Student: The target is an Enterococcus YhcH/YjgK/YiaL family protein: MEETQFEAHRNFVDLQIVLEGEEYIAWNKIGDLTEAIPYNAERDVQKFTGKDAHKMKMSEGMAYICFPWDGHKAVFHVDQPLRFKKAVIKLALN

The starting nanobody is: QVQLVESGGGSVQAGGSLRLSCAASGSIGILDRMGWYRQAPGKQRELVAAIKSDGTPNYADFVKGRFTISRDNAKNTVYLQMNSLKPEDTAVYYCKAIERERGNPTIELYYWGQGTQVTVSS

Co-folded model of the target and the binder:
């Protein structure tokens, strides 16, 4: 699945673990992205548009961490529509 | 486990309409996000439209108001009304759904349907 917007969080670090299947993650620092949806304090999310600075394949058993300056976007290469499962752990910064 | 079954595909002349349906079974609640993707031969699968549980839609730019996504949360079913079809819309259309088990950690499960063929003749 290709998402059209990057997102970032201010109050939490995202730890994501691929439990089954695979996904592609696009990354850029938020300073190089353009705000698309202003920061929502209730949901702790801000949305951005821009170029993919890096794109990484995340396979089963891999984990990645997004700090508040990490704009991230899930980008699936979906040649095989297999089940995908991941855990998302929010780690509070305060 | 959630299973997704698409229906409504078929052949139609250019300018015609089709309505796709995707029914989800096995969910313990309302699915967080449902949507449609398509894949033409030799091309990568691309988003067509998605809709959140609150009814908020998101459309790819190529849709340009020709397609309308909707959902019936009581039936866990998503629909894609496709109007003004063009030969370029010929593809296999796949249903996708996301189930979220809220918590810490939040568990996200992604499901795909088997696909339904849409063929648009000139």
């Amino acid at each position: 699945m290709e998402e059209t917007q990057f997102e970032a969080h201010r109050n939490f670090v995202d730890l994501q673990i691929v439990l089954e299947g695979e996904e592609y993650i696009a990354w850029n620092k938020i300073g190089d992205l353009t705000e698309a949806i202003p920061y929502n304090a209730e949901r702790d999310v801000q949305k951005f548009t821009g170029k993919d600075a890096h794109k990484m394949k995340m396979s089963e058993g891999m984990a990645y961490i997004c700090f508040p300056w990490d704009g991230h976007k899930a980008v699936f290469h979906v040649d095989q529509p297999l089940r995908f499962k991941k855990a998302v752990i929010k780690l509070a910064l305060n | 486990q959630v299973q997704l079954v698409e229906s409504g595909g078929g052949s139609v002349q250019a300018g015609g309409s089709l309505r796709l349906s995707c029914a989800a079974s096995g969910s313990i609640g309302i699915l967080d996000r449902m949507g449609w993707y398509r894949q033409a031969p030799g091309k990568q699968r691309e988003l067509v439209a998605a809709i959140k549980s609150d009814g908020t839609p998101n459309y790819a730019d190529f849709v340009k108001g020709r397609f309308t996504i909707s959902r019936d949360n009581a039936k866990n079913t998503v629909y894609l009304q496709m109007n003004s079809l063009k030969p370029e819309d010929t593809a296999v259309y796949y249903c996708k759904a996301i189930e979220r088990e809220r918590g810490n950690p939040t568990i996200e499960l992604y499901y795909w349907g088997q696909g339904t063929q849409v063929t648009v003749s000139s």

Where do they meet?

Tutor: Numbering sequentially along each chain, the binder's CDR3 loop pairs with a target strand: binder T106, E108 and Y110 form backbone hydrogen bonds with target V88, K86 and F84. Between them, binder I107 rests against target K85 and A87, and binder L109 against K85. All structures and outcomes here are computed, and none has been measured.

Student: Are Y110G and Y111P likely to make the binder stickier?

Tutor: No, it is predicted to be far less sticky. Binder Y110 originally covers target F76, F84 and K86, but this design has no reliable pose. Glycine's flexibility and proline's missing backbone NH may both disfavor strand pairing.

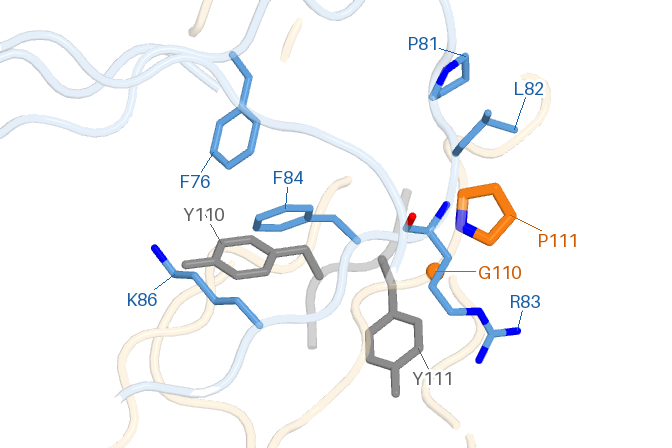
Y110G and Y111P laid onto the earlier pose near target F76 and F84, with old side chains gray, new ones orange and target residues blue. Each close-up shows one of several predicted models, with close polar atoms joined by dashes; the description keeps to bonds found in a majority of the models.

Student: Is R33I, K96V and Y110R an improvement or a regression?

Tutor: Neither; it is predicted on par, so the start remains the incumbent. Binder R110 keeps target F76 and F84 and forms a salt bridge with E23, perhaps offsetting lost K86 contacts. Binder positions 33 and 96 hardly touch the target either way.

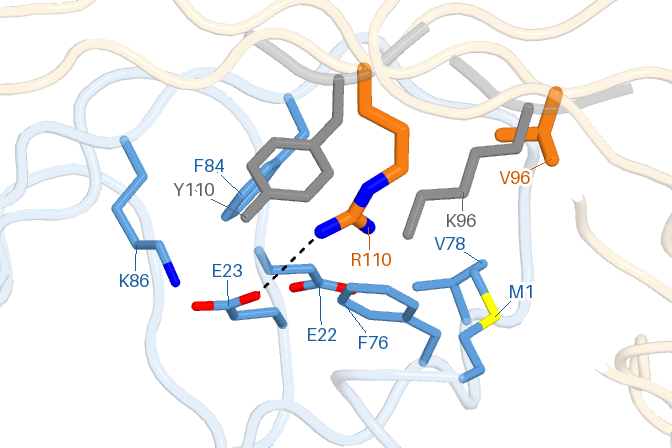
Y110R and K96V near target E23, F76 and F84.

Student: Does L109H with Y110H improve binding?

Tutor: Yes, a predicted improvement, and the new incumbent. Binder H109 still meets target K85, and H110 keeps target F84 and K86. The pose shifts, with framework R45 taking over target F76. Several other contacts disappear, so the gain has no clear explanation.

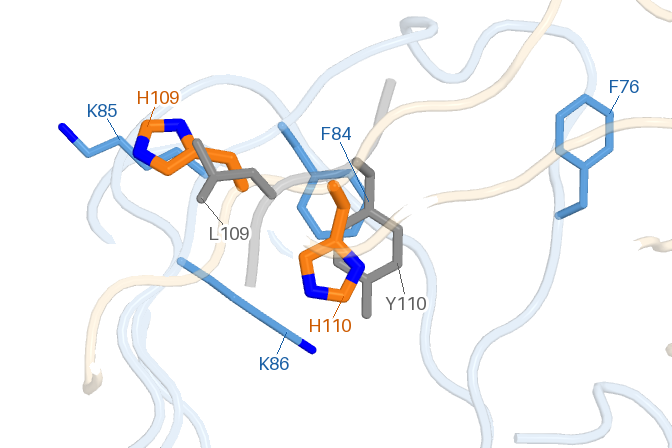
L109H and Y110H near target F84, K85 and K86.

Student: Is I107F with H109F better than the incumbent?

Tutor: No, it is modelled as a poorer binder. Binder F107 moves to target I89, F109 moves to target L19 and A87, and backbone bonds to V88 and K86 vanish. The larger rings may pry the strands apart.

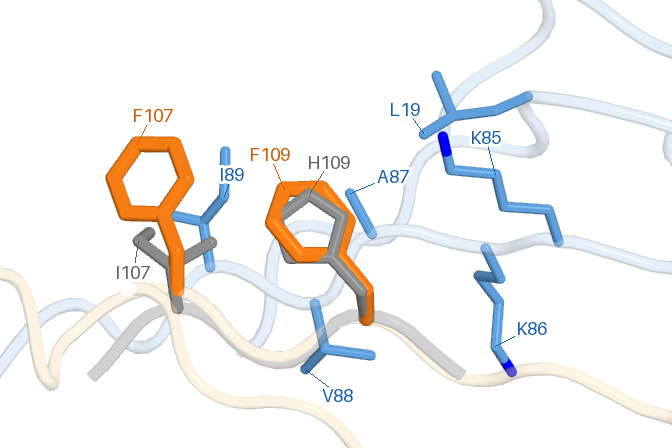
I107F and H109F near target L19, A87 and I89, with the old binder laid onto the new pose.

Student: Do K52W, E108W and H109E weaken binding?

Tutor: Yes, greatly, by prediction. In CDR2, W52 replaces repulsion from target R43 with packing, while binder W108 preserves its position's contacts. Binder E109 pairs with target R83 but approaches negative E20. That repulsion, or packing lost at target F76 and K86 as the pose shifts, could contribute.

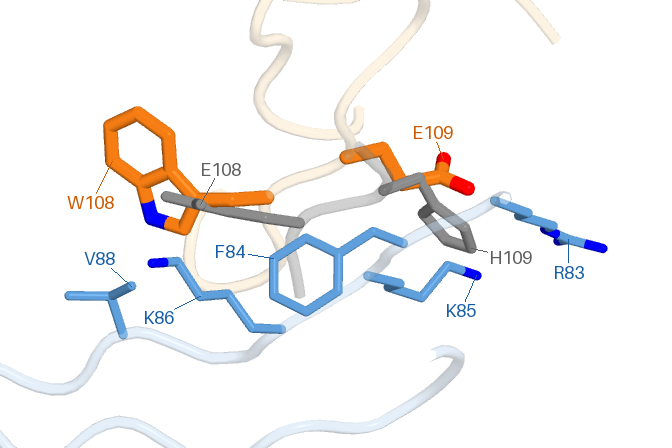
E108W and H109E near target R83, K85 and V88.

Student: Are D54G, E108Q and H109I likely to make it stickier?

Tutor: Yes, it is predicted to be stickier, and all three carry forward. Binder I109 lies against target R83 as well as K85, plausibly because this strand-favoring side chain suits their hydrocarbon stems. Binder Q108 keeps the glutamate's contacts and position 54 has no steady partner, but no substitution is isolated.

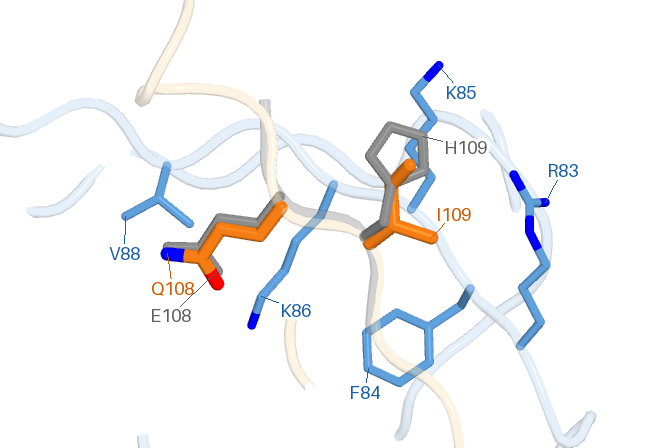
E108Q and H109I near target R83, K85 and V88.

Student: Is I107L with I109D an improvement or a regression?

Tutor: A large predicted regression. Binder L107 loses target K85, while D109 trades packing on target R83 for a salt bridge. Opposite charge apparently cannot make up for the lost fit.

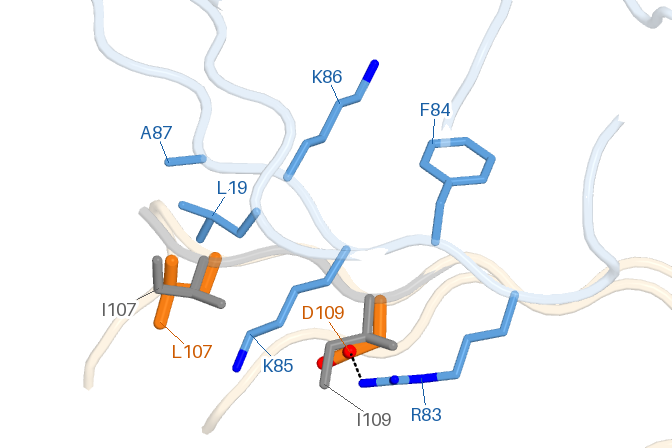
I107L and I109D near target R83, K85 and A87.

Student: Does T56S with T106L represent an improvement?

Tutor: No; computed binding is about the same, and the incumbent stays. Binder position 56 has no steady contact. Binder L106 loses target A87 but retains the V88 backbone bond, which needs no particular side chain.

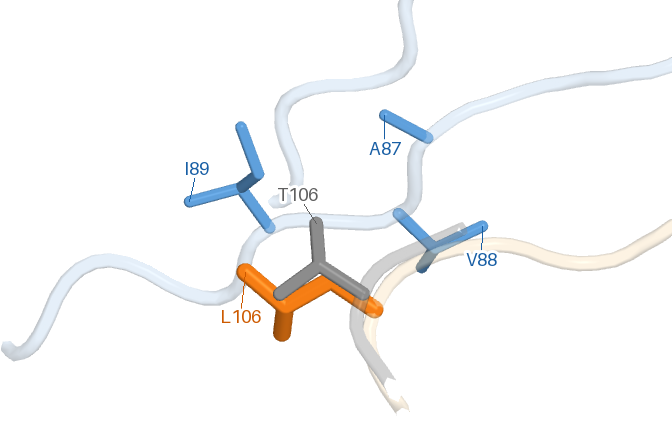
T106L near target A87 and V88.

Student: Is the I107T and H110V version a better binder?

Tutor: No, it is predicted to be poorer. Binder T107 loses target A87, and V110 loses target K86. These smaller side chains probably cover too little of the strand.

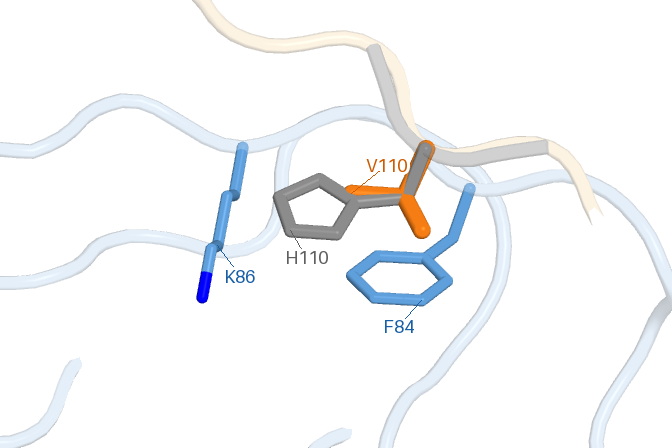
H110V near target F84 and K86.

Student: Do T106H and Y111R weaken it?

Tutor: No, predicted binding is essentially unchanged, and neither is kept. Binder H106 adds a hydrogen bond to target V88's backbone but loses A87. Binder R111 still leans on target R83, despite their like charges. These effects may be small or may cancel.

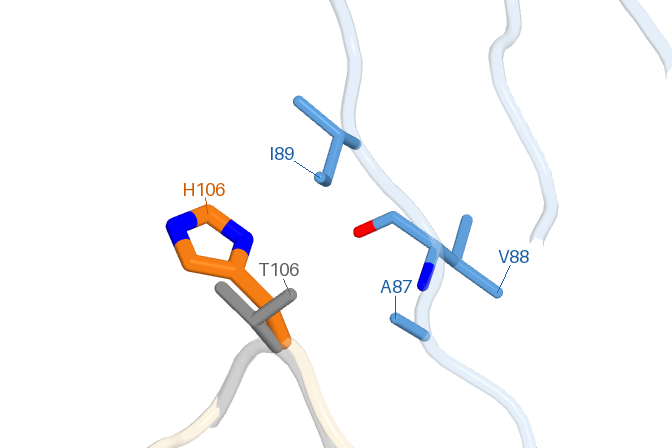
T106H near target A87 and V88.

Student: Are R33Y and I109Y likely to make it stickier?

Tutor: No, it is expected to be less sticky. CDR1 loses R33's salt bridge to target E2. Binder Y109 hydrogen-bonds to target K85 but gives up R83. Either loss could matter.

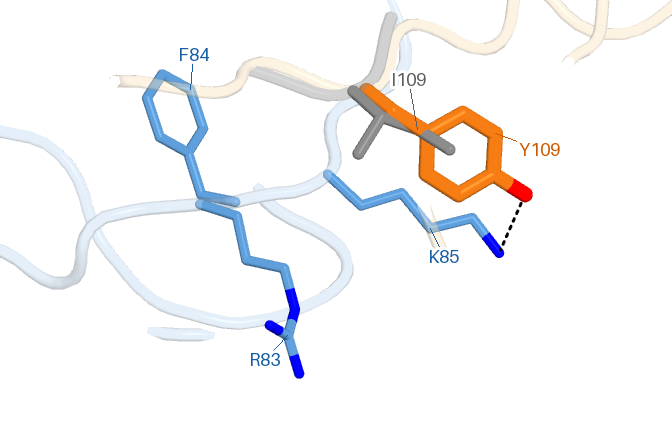
I109Y near target R83 and K85.

Student: Is I109Y with H110Y an improvement or a regression?

Tutor: A predicted regression. The pairing slips by two residues: binder Y110 bonds to target K86 instead of F84, and binder T106 to target K90 instead of V88. The adjacent tyrosines may fit the original alignment poorly.

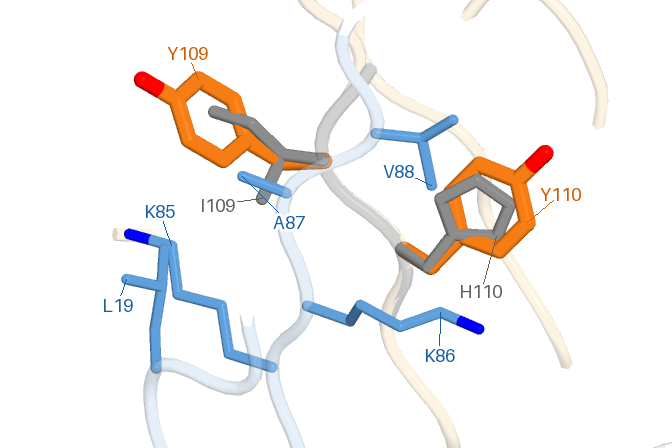
I109Y and H110Y near target K85, K86 and V88, with the old binder laid onto the new pose.

Student: Do I107Y, I109L and Y111F improve binding?

Tutor: No, they give a large computed regression. Binder Y107 adds target L19, but the pose shifts, L109 loses target R83, and F111 only grazes it. Uncovering R83 may outweigh the added contact.

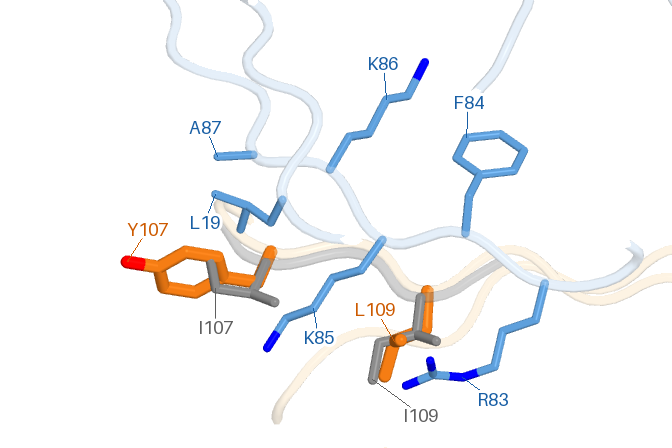
I107Y and I109L near target L19, R83 and K85.

Student: Does R33N with Q108D make a better binder than the incumbent?

Tutor: No, a poorer one in the prediction. Binder N33 cannot keep the salt bridge to target E2. The shorter D108 retains its backbone bond to target K86 but no longer reaches V88. Their effects cannot be separated.

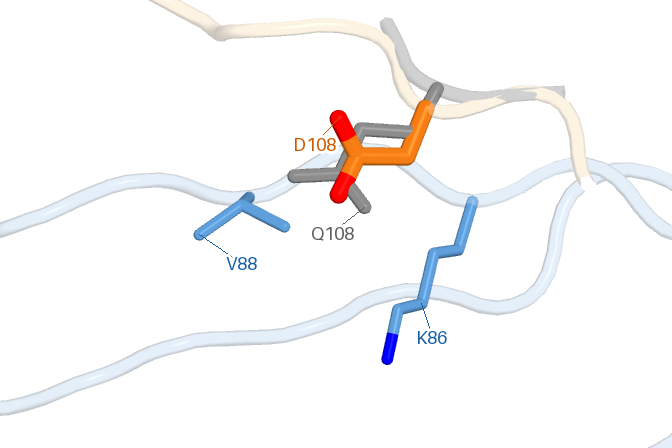
Q108D near target K86 and V88.

Student: Do I107L and H110E weaken binding?

Tutor: Yes, it is predicted to be far weaker. Binder L107 again loses target K85. The pose shifts, and binder E110 loses the backbone bond to target F84, only brushing F84 and K86. A carboxylate probably suits this aromatic patch poorly.

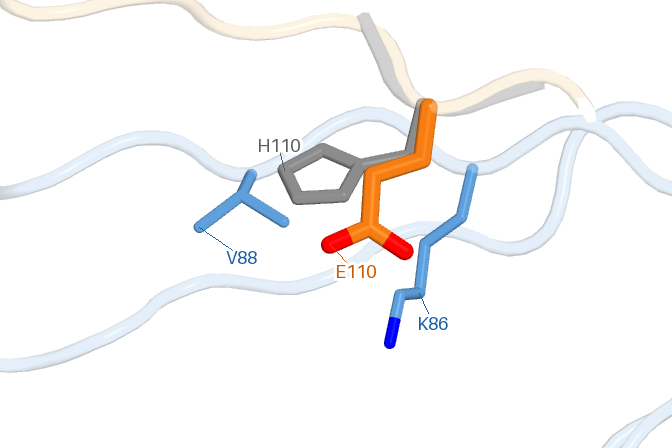
H110E near target K86 and V88, with the old binder laid onto the new pose.

Student: Are I107Y and Y111R likely to make it stickier?

Tutor: No, it is modelled as less sticky. Binder Y107 adds target L19, while R111 puts positive charge beside target R83. Since Y111R is tolerated alongside T106H, suspicion falls on I107Y, though its contacts don't explain the loss.

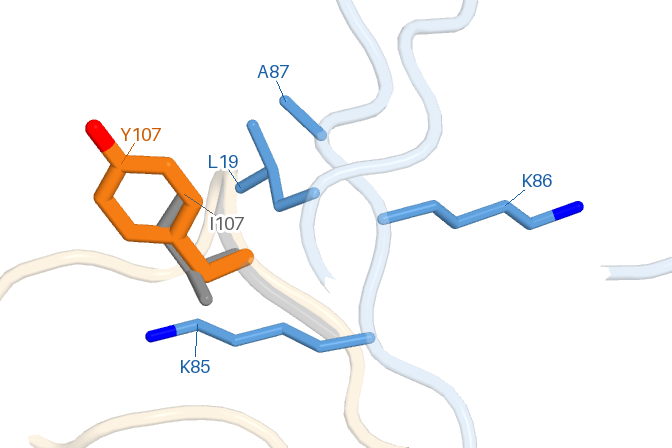
I107Y near target L19, K85 and A87.

Student: Is I107T with I109L an improvement or a regression?

Tutor: A large predicted regression. Binder T107 loses target A87, and L109 loses target R83. New bonds from binder Y37 and K96 to target E3 apparently cannot replace that packing.

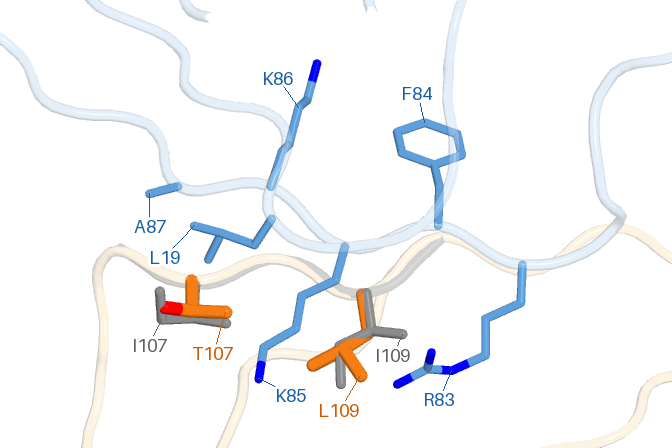
I107T and I109L near target R83, K85 and A87.

Student: Does R100F with R102N represent an improvement?

Tutor: Yes, a predicted improvement, and it becomes the incumbent. Neither CDR3 position touches the target steadily before or after, so contacts don't explain it. Removing two positive charges might ease approach to the basic target strand, or alter the loop's shape.

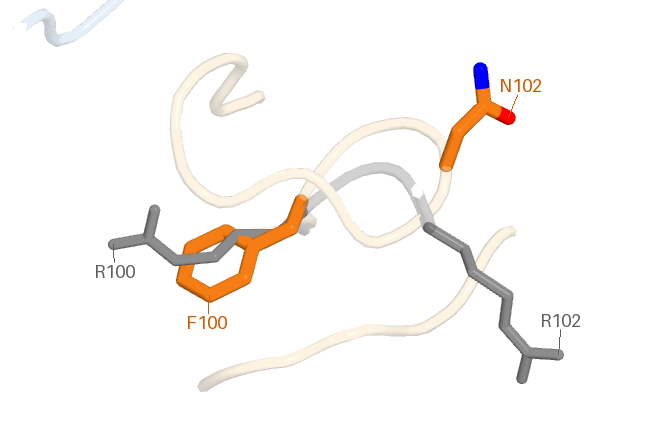
R100F and R102N, with no target residue close enough to draw.

Student: Which design is best overall?

Tutor: The one carrying D54G, R100F, R102N, E108Q, L109I and Y110H: QVQLVESGGGSVQAGGSLRLSCAASGSIGILDRMGWYRQAPGKQRELVAAIKSGGTPNYADFVKGRFTISRDNAKNTVYLQMNSLKPEDTAVYYCKAIEFENGNPTIQIHYWGQGTQVTVSS

It is predicted to bind far better than the start, with moderate confidence in its interface, which includes a salt bridge from binder E101 to target K85.

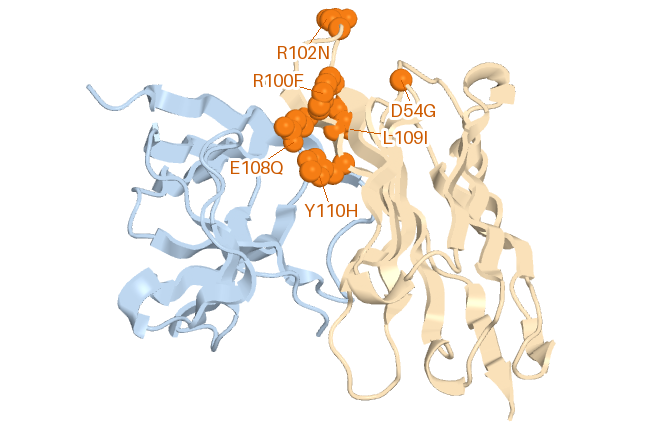
The final complex, with the target pale blue, the binder pale orange and side chains that differ from the start as orange spheres.

Student: What does this target want from a binder?

Tutor: The predictions favor an aligned strand, with binder positions 106, 108, 110 and 112 bonding to the backbone of target V88, K86, F84 and L82. They favor isoleucine at 107, over target L19, K85 and A87, and at 109, against target R83 and K85. Binder Q108 is long enough to reach target V88, H110 covers target F84 and K86, and position 106 tolerates variety.

They disfavor replacing either isoleucine, even with leucine, as well as large aromatics at 107 or 109, acids at 109 or 110, and glycine with proline at 110 and 111. Because the substitutions come in groups, these preferences are inferences, but preserving alignment and close packing looks more useful than adding salt bridges at their expense.